The target here is the Mrr-like N-terminal domain-containing protein from a Poribacteria bacterium (annotated as a restriction system protein), and the binder is an 86-residue, three-helix minibinder. All the structures and binding effects below are computed, by modelling each interface and scoring it; none is measured.

Target sequence: MDNPHKYVGLPFTPLMAQELILELFGGQAAGKEEIAGIVEETHLKRGGNQPRSLQHPITRALTLLKQTGLAENPIPGFWSIRSNKSEDVGKD

Starting binder sequence: SSEEKAKRRIKKRFDMAAYIIDYILKRIDEKKISEKKKKEFKEKLEDISERIKEMKKSGASIEEQREFIKEIRQELLEIHKEVESQ

Predicted starting complex, target first:
């Protein structure tokens, strides 16, 4: 069971979106709308505040993940997310 | 309902797969790829399209459809990568 209190009272931010994208979609490929919907649902299930804007934080998060080599956008609207397994985090 | 939400999400995922297939077909036509390679790529995409049709008719559970979609997404990404490497 997810920690239902992890985001209690917290807004939805690009940093939180990055963490959720990696957690929920690591090693997978998905459409941006799919990512946004599932990330929002998880944020709310963990007690987070209703986002004022969903698309802006998701777009910012995906862009930042791409810039750091953790995501790719090979086809418009469709994203491939790096695995968050320990073998991918072998650098200190 | 939770079941209706899951069905709508699955439908959108199939729509996305169809979009991806059309996108790759466009890229194949835009690149200078040998006719032999074009045929090979198009046959792979045609196979995936037929498998999608069969899955939609199959009466498969939502979970079975989710696993199928994950599989074809990886196949489509690999085909796209090969097309772009030409």
């Amino acid at each position: 069971m997810d920690n239902p209190h992890k985001y209690v009272g917290l807004p939805f931010t690009p940093l939180m979106a990055q963490e959720l994208i990696l957690e929920l979609f690591g090693g997978q490929a998905a459409g941006k709308e799919e990512i946004a919907g599932i990330v929002e649902e998880t944020h709310l299930k963990r007690g987070g505040n209703q986002p004022r804007s969903l698309q802006h934080p998701i777009t910012r998060a995906l862009t930042l993940l791409k810039q750091t080599g953790l995501a790719e956008n090979p086809i418009p609207g469709f994203w491939s997310i790096r695995s968050n397994k320990s073998e991918d985090v072998g650098k200190d | 309902s939770s079941e209706e939400k899951a069905k709508r999400r699955i439908k959108k995922r199939f729509d996305m797969a169809a979009y991806i297939i059309d996108y790759i077909l466009k890229r194949i036509d835009e690149k200078k790829i040998s006719e032999k390679k074009k045929k090979e790529f198009k046959e792979k995409l045609e196979d995936i399209s037929e498998r999608i049709k069969e899955m939609k008719k199959s009466g498969a559970s939502i979970e079975e459809q989710r696993e199928f979609i994950k599989e074809i997404r990886q196949e489509l990404l690999e085909i796209h990568k090969e097309v772009e490497s030409q």

The site on the target has three parts: a helix carrying Glu33, Glu34, Gly37, Ile38 and Glu41; strands with Gly27 to Gly31, Phe78 and Ser80; and a loop running Pro74, Ile75, Pro76, Gly77. The binder covers it with helices 1 and 3. On helix 1, binder Lys5 and Arg9 form salt bridges with target Glu41, Lys12 with Glu33, and Arg13 with Glu34. Further along, Met16, Tyr19, Ile20 and Tyr23 lie against Phe78 and the proline-rich loop. On helix 3, Arg73 reaches Glu34, Phe78 and the backbone of Ala29, while Leu77 and His80 cover Pro74 and its neighbors. So there is a charged end and a greasy end. Each design below is compared with the parent, meaning the best design so far.

The first design puts tyrosine in place of Lys12, phenylalanine in place of Tyr23 and methionine in place of His80. In the parent, Lys12 pairs with target Glu33, Tyr23 packs against Ile75 and Pro76, and His80 covers Pro74 and Ile75. Predicted binding is reduced, so the parent stays. Tyr12 hydrogen-bonds to Glu33 and also touches Glu34, Phe23 keeps both its contacts, and Met80 keeps only Ile75. Those contacts don't show which swap costs the most.

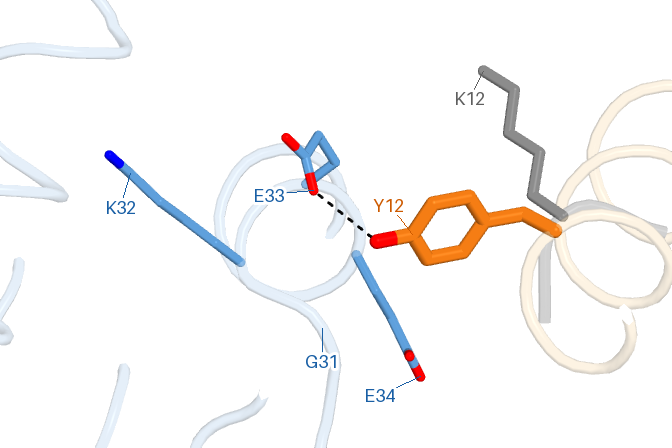
Tyrosine in place of binder Lys12, with target Gly31, Lys32, Glu33 and Glu34 in blue, the old side chain in gray and the new one in orange. In every panel, a dashed line is a polar contact in that particular model; the text goes by what most predictions agree on, which may be fewer bonds.

Next come tryptophan in place of Lys7, which has no steady contact with the target, and valine in place of Ile20, which sits on target Ile75 and Phe78. This design is expected to enhance affinity, and both swaps carry forward. Trp7 still touches nothing steadily, and Val20 keeps Phe78 but not Ile75, which binder Ile24 now contacts instead. The contacts don't really explain the gain.

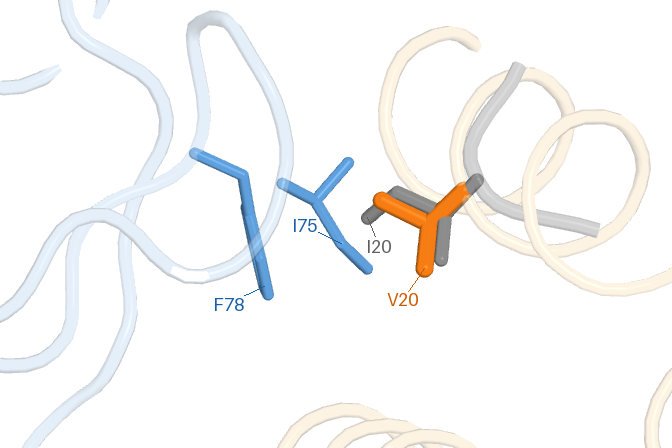
Valine in place of binder Ile20, near target Ile75 and Phe78.

Now two arginines go: alanine replaces Arg13, and asparagine replaces Arg73. Both arginines form salt bridges with target Glu34, and Arg73 also packs on Ala29 and Phe78 and hydrogen-bonds to the backbone of Ala29. Would you give up two salt bridges? Here predicted binding is improved, and the pair joins the parent. Ala13 makes only marginal contact with Glu34. Asn73 keeps everything Arg73 had except the salt bridge, so a small polar side chain is probably enough at that position.

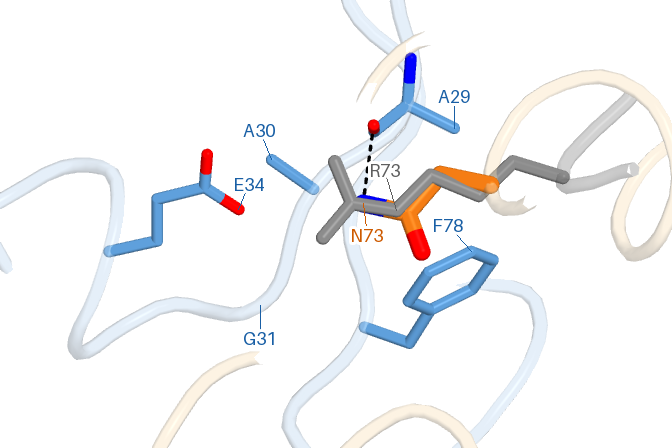
Asparagine in place of binder Arg73, with target Ala29, Ala30, Gly31, Glu34 and Phe78.

The following design has leucine in place of Met16, arginine in place of Ile69 and glutamine in place of Lys70. Met16 packs on target Gly31, Gly77 and Phe78, Ile69 just grazes Glu34, and Lys70 lies on Gln28. Predicted binding is reduced, and none of the three is kept. Arg69 does gain a salt bridge with Glu34, and Gln70 holds on to Gln28, but Leu16 touches its neighbors only lightly. That thinner contact may be what hurts.

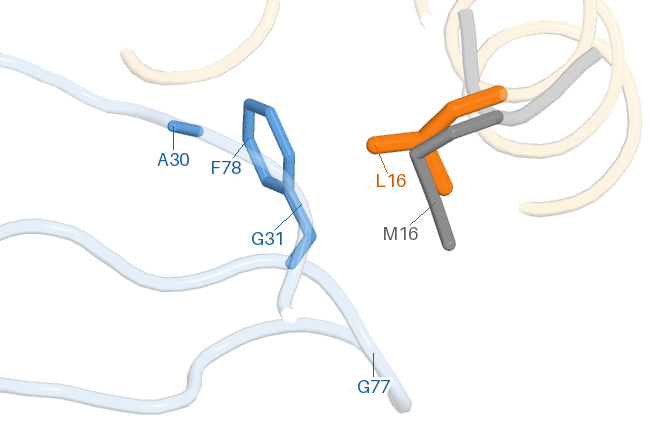
Leucine in place of binder Met16, with target Ala30, Gly31, Gly77 and Phe78.

Leucine in place of Tyr23 comes together with histidine in place of Lys70. In the parent, Tyr23 packs on target Ile75 and Pro76, and Lys70 on Gln28. This design is expected to reduce affinity by a wide margin, and the parent stands. Leu23 keeps Ile75 and loses Pro76, while His70 trades Gln28 for a hydrogen bond to Glu34. Losing an aromatic ring beside a proline is a plausible cost, though the histidine can't be cleared.

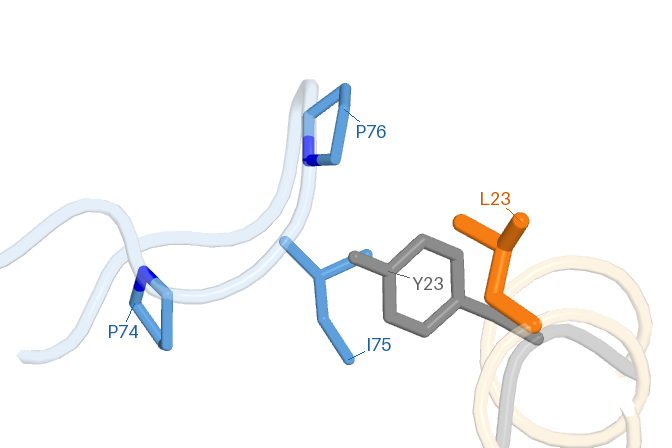
Leucine in place of binder Tyr23, with target Pro74, Ile75 and Pro76.

Three swaps arrive together next: valine in place of Arg9, isoleucine in place of Lys12 and asparagine in place of Gln74. Arg9 now packs on target Gly37 rather than pairing with Glu41, Lys12 still has its salt bridge with Glu33, and Gln74 has faint contact with Gly27, Gln28 and Ala29. The outcome is improved predicted binding, and all three become part of the parent. Val9 packs on Glu34, Gly37 and Ile38, Ile12 rests on Glu33, and Asn74 hydrogen-bonds to the backbone of Ala29. A nonpolar side chain probably suits the Gly37 and Ile38 surface, but the three effects can't be separated.

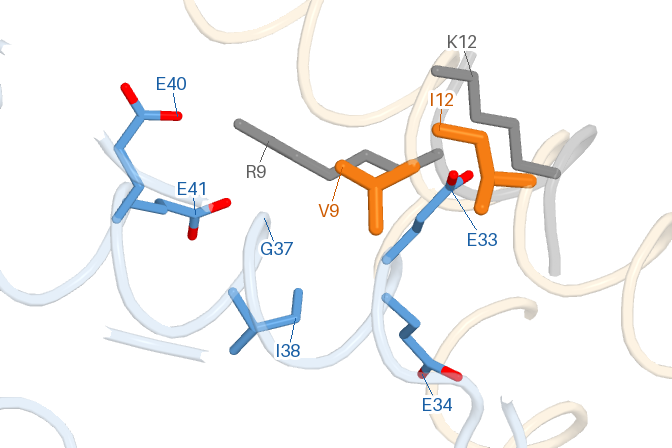
Valine in place of binder Arg9 and isoleucine in place of Lys12, with target Glu33, Glu34, Gly37, Ile38, Glu40 and Glu41.

Glutamate in place of Ala13 and leucine in place of Asn73 make the next design. Ala13 packs on target Glu34; Asn73 hydrogen-bonds to Glu34 and to the backbone of Ala29, and packs on Ala29 and Phe78. Predicted binding is reduced, so neither swap stays. Glu13 puts a negative charge close to Glu34, which likely repels it. Leu73 keeps the packing but neither hydrogen bond, and Val9 loses Glu34 and Gly37.

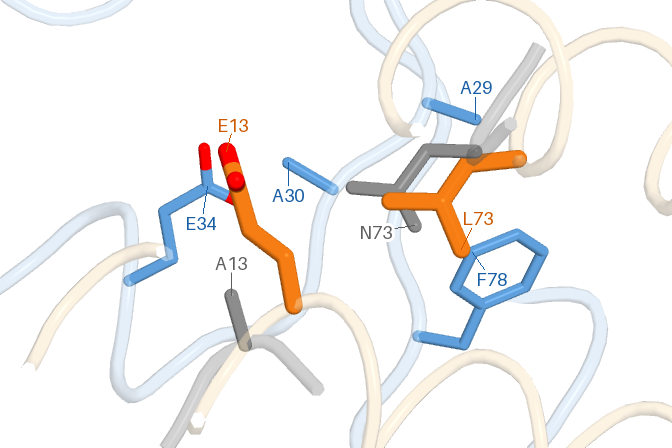
Leucine in place of binder Asn73 and glutamate in place of Ala13, with target Ala29, Ala30, Glu34 and Phe78.

Serine now replaces Ile12, which packs on target Glu33, and arginine replaces both Asp22 and Lys42, neither of which has a steady target contact. Predicted binding is essentially unchanged, and the parent is kept as it was. Ser12 only brushes Glu33, and the two new arginines touch nothing steadily. The Ile12 contact probably contributes little.

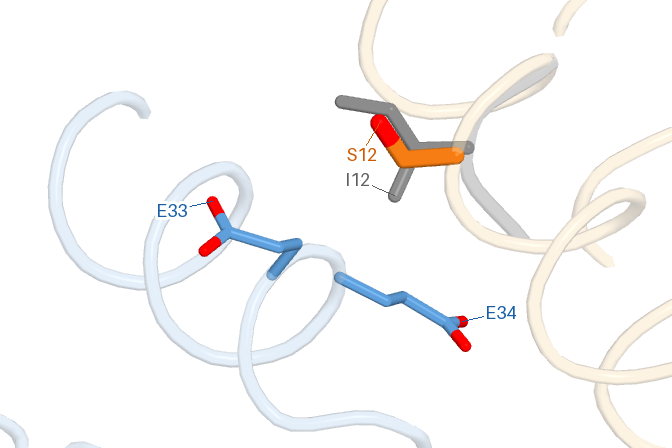
Serine in place of binder Ile12, with target Glu33 and Glu34.

Isoleucine in place of Val9, glutamate in place of Lys70 and tyrosine in place of Leu77 are tried as a set. Val9 covers target Glu34, Gly37 and Ile38, Lys70 covers Gln28, and Leu77 sits on Ala29 and Ser80. Predicted binding is reduced sharply, and the parent holds. The model doesn't settle on a trustworthy placement, so there are no new contacts to read and no way to assign blame.

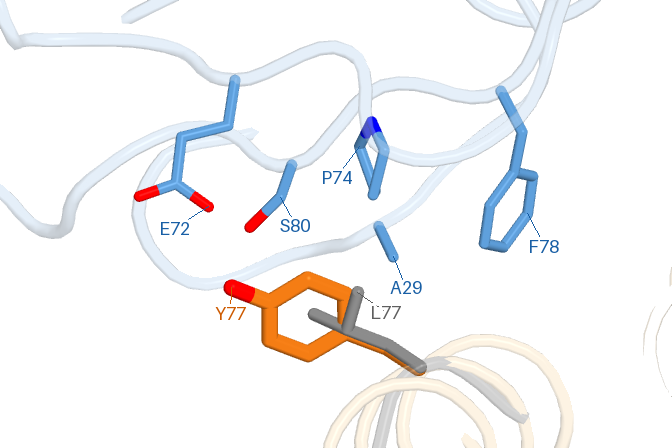
Tyrosine in place of binder Leu77, laid onto the earlier design's pose, with target Ala29, Glu72, Pro74, Phe78 and Ser80.

Another triple has phenylalanine in place of Lys5, valine in place of Met16 and glutamine in place of Leu77. Lys5 has only slight contact with target Gln50, Met16 packs on Gly31, Gly77 and Phe78, and Leu77 on Ala29 and Ser80. Again the design is expected to reduce affinity greatly, and it is dropped. The predicted interface is too uncertain to interpret. Two nonpolar contacts are shortened or made polar here, which may be the problem.

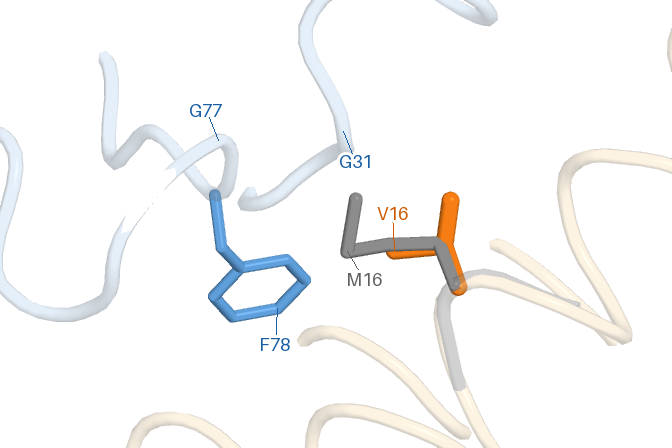
Valine in place of binder Met16, laid onto the earlier design's pose, with target Gly31, Gly77 and Phe78.

Phenylalanine in place of Tyr23 returns, this time with tyrosine in place of Arg66. Tyr23 packs on target Ile75 and Pro76; Arg66 packs on Ile38 and forms a salt bridge with Glu41. Predicted binding is reduced, and the parent remains. Phe23 has the same contacts as before. Tyr66 keeps Ile38 and gains a hydrogen bond to Glu34, but it can't replace the positive charge facing Glu41, a likely loss.

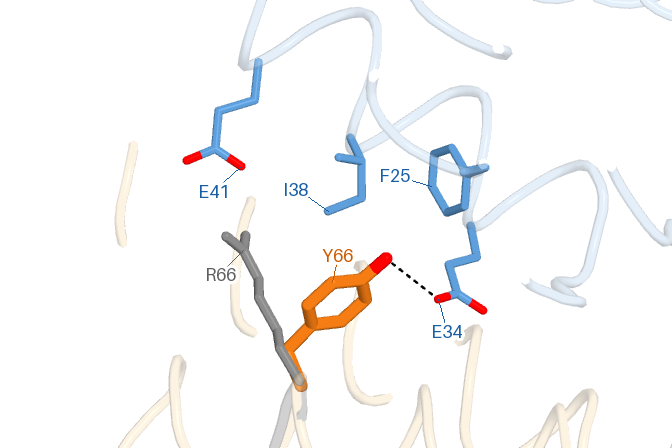
Tyrosine in place of binder Arg66, with target Phe25, Glu34, Ile38 and Glu41.

Two aromatics follow, tyrosine in place of Val9 and phenylalanine in place of Arg66. Val9 packs on target Glu34, Gly37 and Ile38, and Arg66 has its Ile38 contact and Glu41 salt bridge. This one is expected to reduce affinity too, so nothing changes in the parent. Tyr9 hydrogen-bonds to the backbone of Gly37 and still packs there and on Ile38. Phe66 keeps Ile38 alone, and the missing salt bridge is again a reasonable suspect.

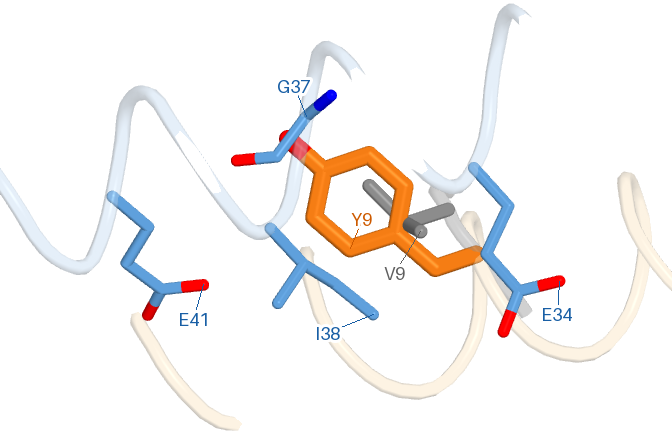
Tyrosine in place of binder Val9, with target Glu34, Gly37, Ile38 and Glu41.

Serine in place of Ile12 is back, paired with phenylalanine in place of Met16. The old residues pack on target Glu33 and on Gly31, Gly77 and Phe78, respectively. Predicted binding is about the same, and the parent isn't replaced. Ser12 has only a trace of contact with Glu33, while Phe16 packs on the same three residues as Met16. Another large nonpolar side chain seems to fill that role.

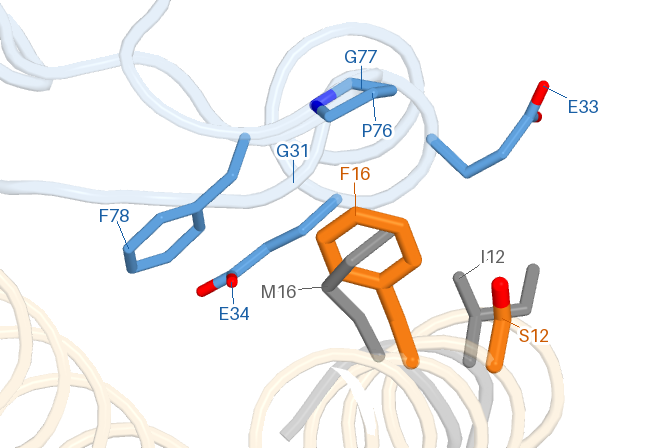
Phenylalanine in place of binder Met16 and serine in place of Ile12, with target Gly31, Glu33, Glu34, Pro76, Gly77 and Phe78.

Glutamine in place of Ala13 and isoleucine in place of His80 form the next design. Ala13 packs on target Glu34, and His80 on Pro74 and Ile75. Predicted binding is reduced, and both swaps are left behind. Gln13 hydrogen-bonds to Glu34, and Ile80 keeps both of the histidine's contacts, yet Val9 loses all its packing. That loss may outweigh the new hydrogen bond.

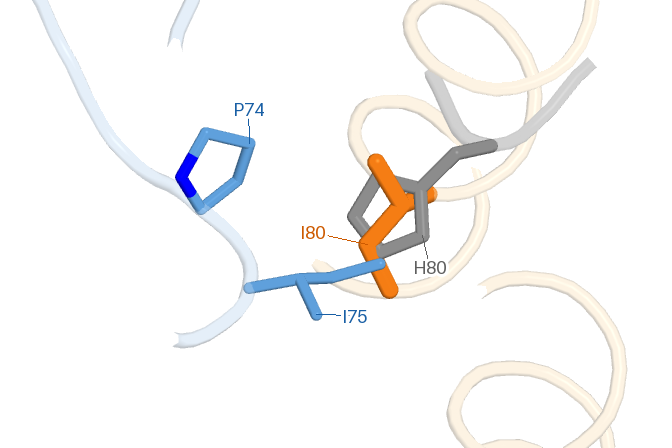
Isoleucine in place of binder His80, with target Pro74 and Ile75.

Here methionine takes the place of Arg66, and tyrosine that of Asn73. Arg66 packs on target Ile38 and pairs with Glu41; Asn73 contacts Glu34, Ala29 and Phe78, including the backbone of Ala29. The design is expected to reduce affinity, and the parent survives. Met66 has no steady contact at all. Tyr73 still hydrogen-bonds to Glu34 and packs more widely, but the hydrogen bonds to the Ala29 backbone from positions 73 and 74 are both gone, which probably matters.

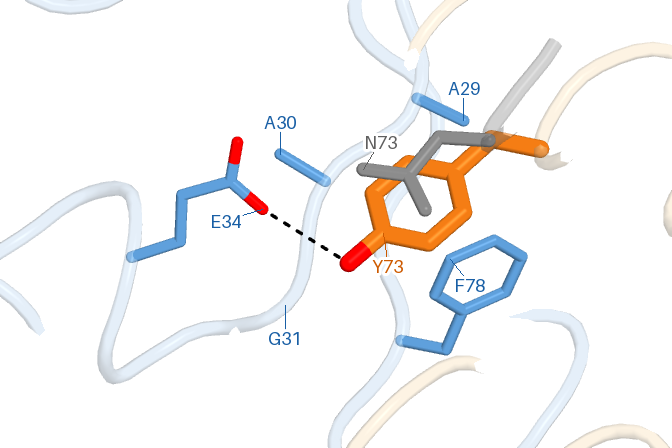
Tyrosine in place of binder Asn73, with target Ala29, Ala30, Gly31, Glu34 and Phe78.

Phenylalanine in place of Tyr19, methionine in place of Val20 and alanine in place of Asn73 come as a trio. Tyr19 has marginal contact with target Ile75 and Pro76, Val20 packs on Ile75 and Phe78, and Asn73 has its hydrogen bonds to Glu34 and the Ala29 backbone. Predicted binding is reduced, with no change to the parent. Phe19 and Met20 reproduce the old contacts. Ala73 keeps only Phe78, since its side chain can't hydrogen-bond, and that is the clearest difference.

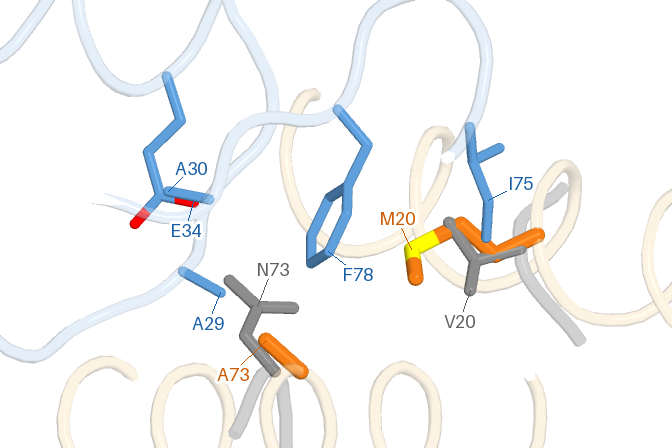
Alanine in place of binder Asn73 and methionine in place of Val20, with target Ala29, Ala30, Glu34, Ile75 and Phe78.

Proline in place of Ile24 is combined with aspartate in place of Asn73. Ile24 only grazes target Ile75, while Asn73 has the contacts just described. Predicted binding is reduced by a large amount, and the parent stays. No reliable pose comes out, so the contacts can't say why. Proline tends to break helices, and position 24 is in helix 1, so that is a fair guess.

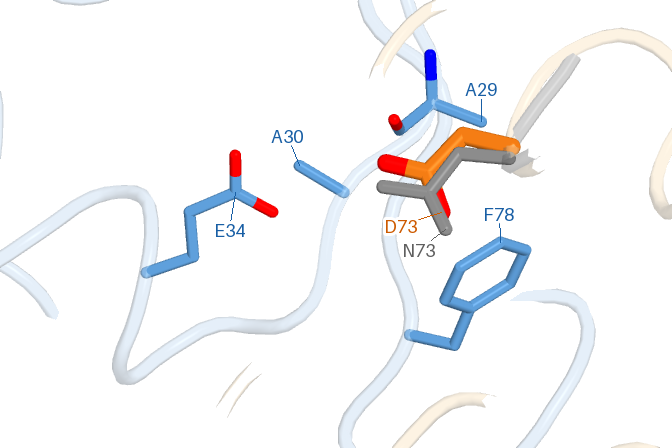
Aspartate in place of binder Asn73, laid onto the earlier design's pose, with target Ala29, Ala30, Glu34 and Phe78.

The overall best is therefore the design that adds Val9, Ile12 and Asn74 to the earlier Trp7, Ala13, Val20 and Asn73. Its predicted binding is far better than the starting design's.

Final binder sequence: SSEEKAWRVIKIAFDMAAYVIDYILKRIDEKKISEKKKKEFKEKLEDISERIKEMKKSGASIEEQREFIKEINNELLEIHKEVESQ

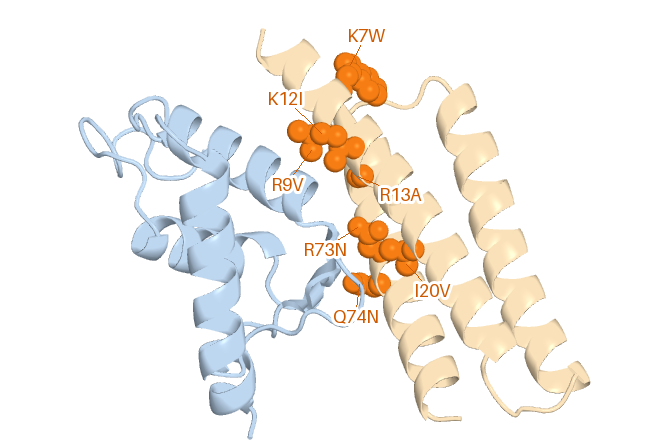
The whole final complex, with the target in pale blue, the binder in pale orange and the side chains that differ from the start as orange spheres.

So what does this target want from a binder? Most swaps were tested in company, so treat these as leanings in the predictions. Against target Glu34, Gly37 and Ile38, they favor valine at position 9 and a small, uncharged alanine at 13; glutamate at 13 is best avoided. Position 12 is forgiving, with isoleucine and serine coming out about level. Pairing every target glutamate with a positive charge isn't needed, but Arg66, facing Glu41, looks worth keeping: tyrosine, phenylalanine and methionine there all sit in weaker designs.

Beside the Ala29 strand, asparagine at 73 is the best-supported choice, because leucine, tyrosine, alanine and aspartate all appear in designs that lose ground. Asn74 adds a second hydrogen bond to that backbone. Lys70, on Gln28, is also safer left alone.

At the greasy end, position 16 wants a large nonpolar side chain, methionine or phenylalanine, rather than leucine or valine. Keep Leu77, Val20, Tyr23 and His80 against Phe78, Ser80 and the proline-rich loop; every replacement tried for them in this final setting falls short, though always alongside other swaps. And keep proline out of helix 1.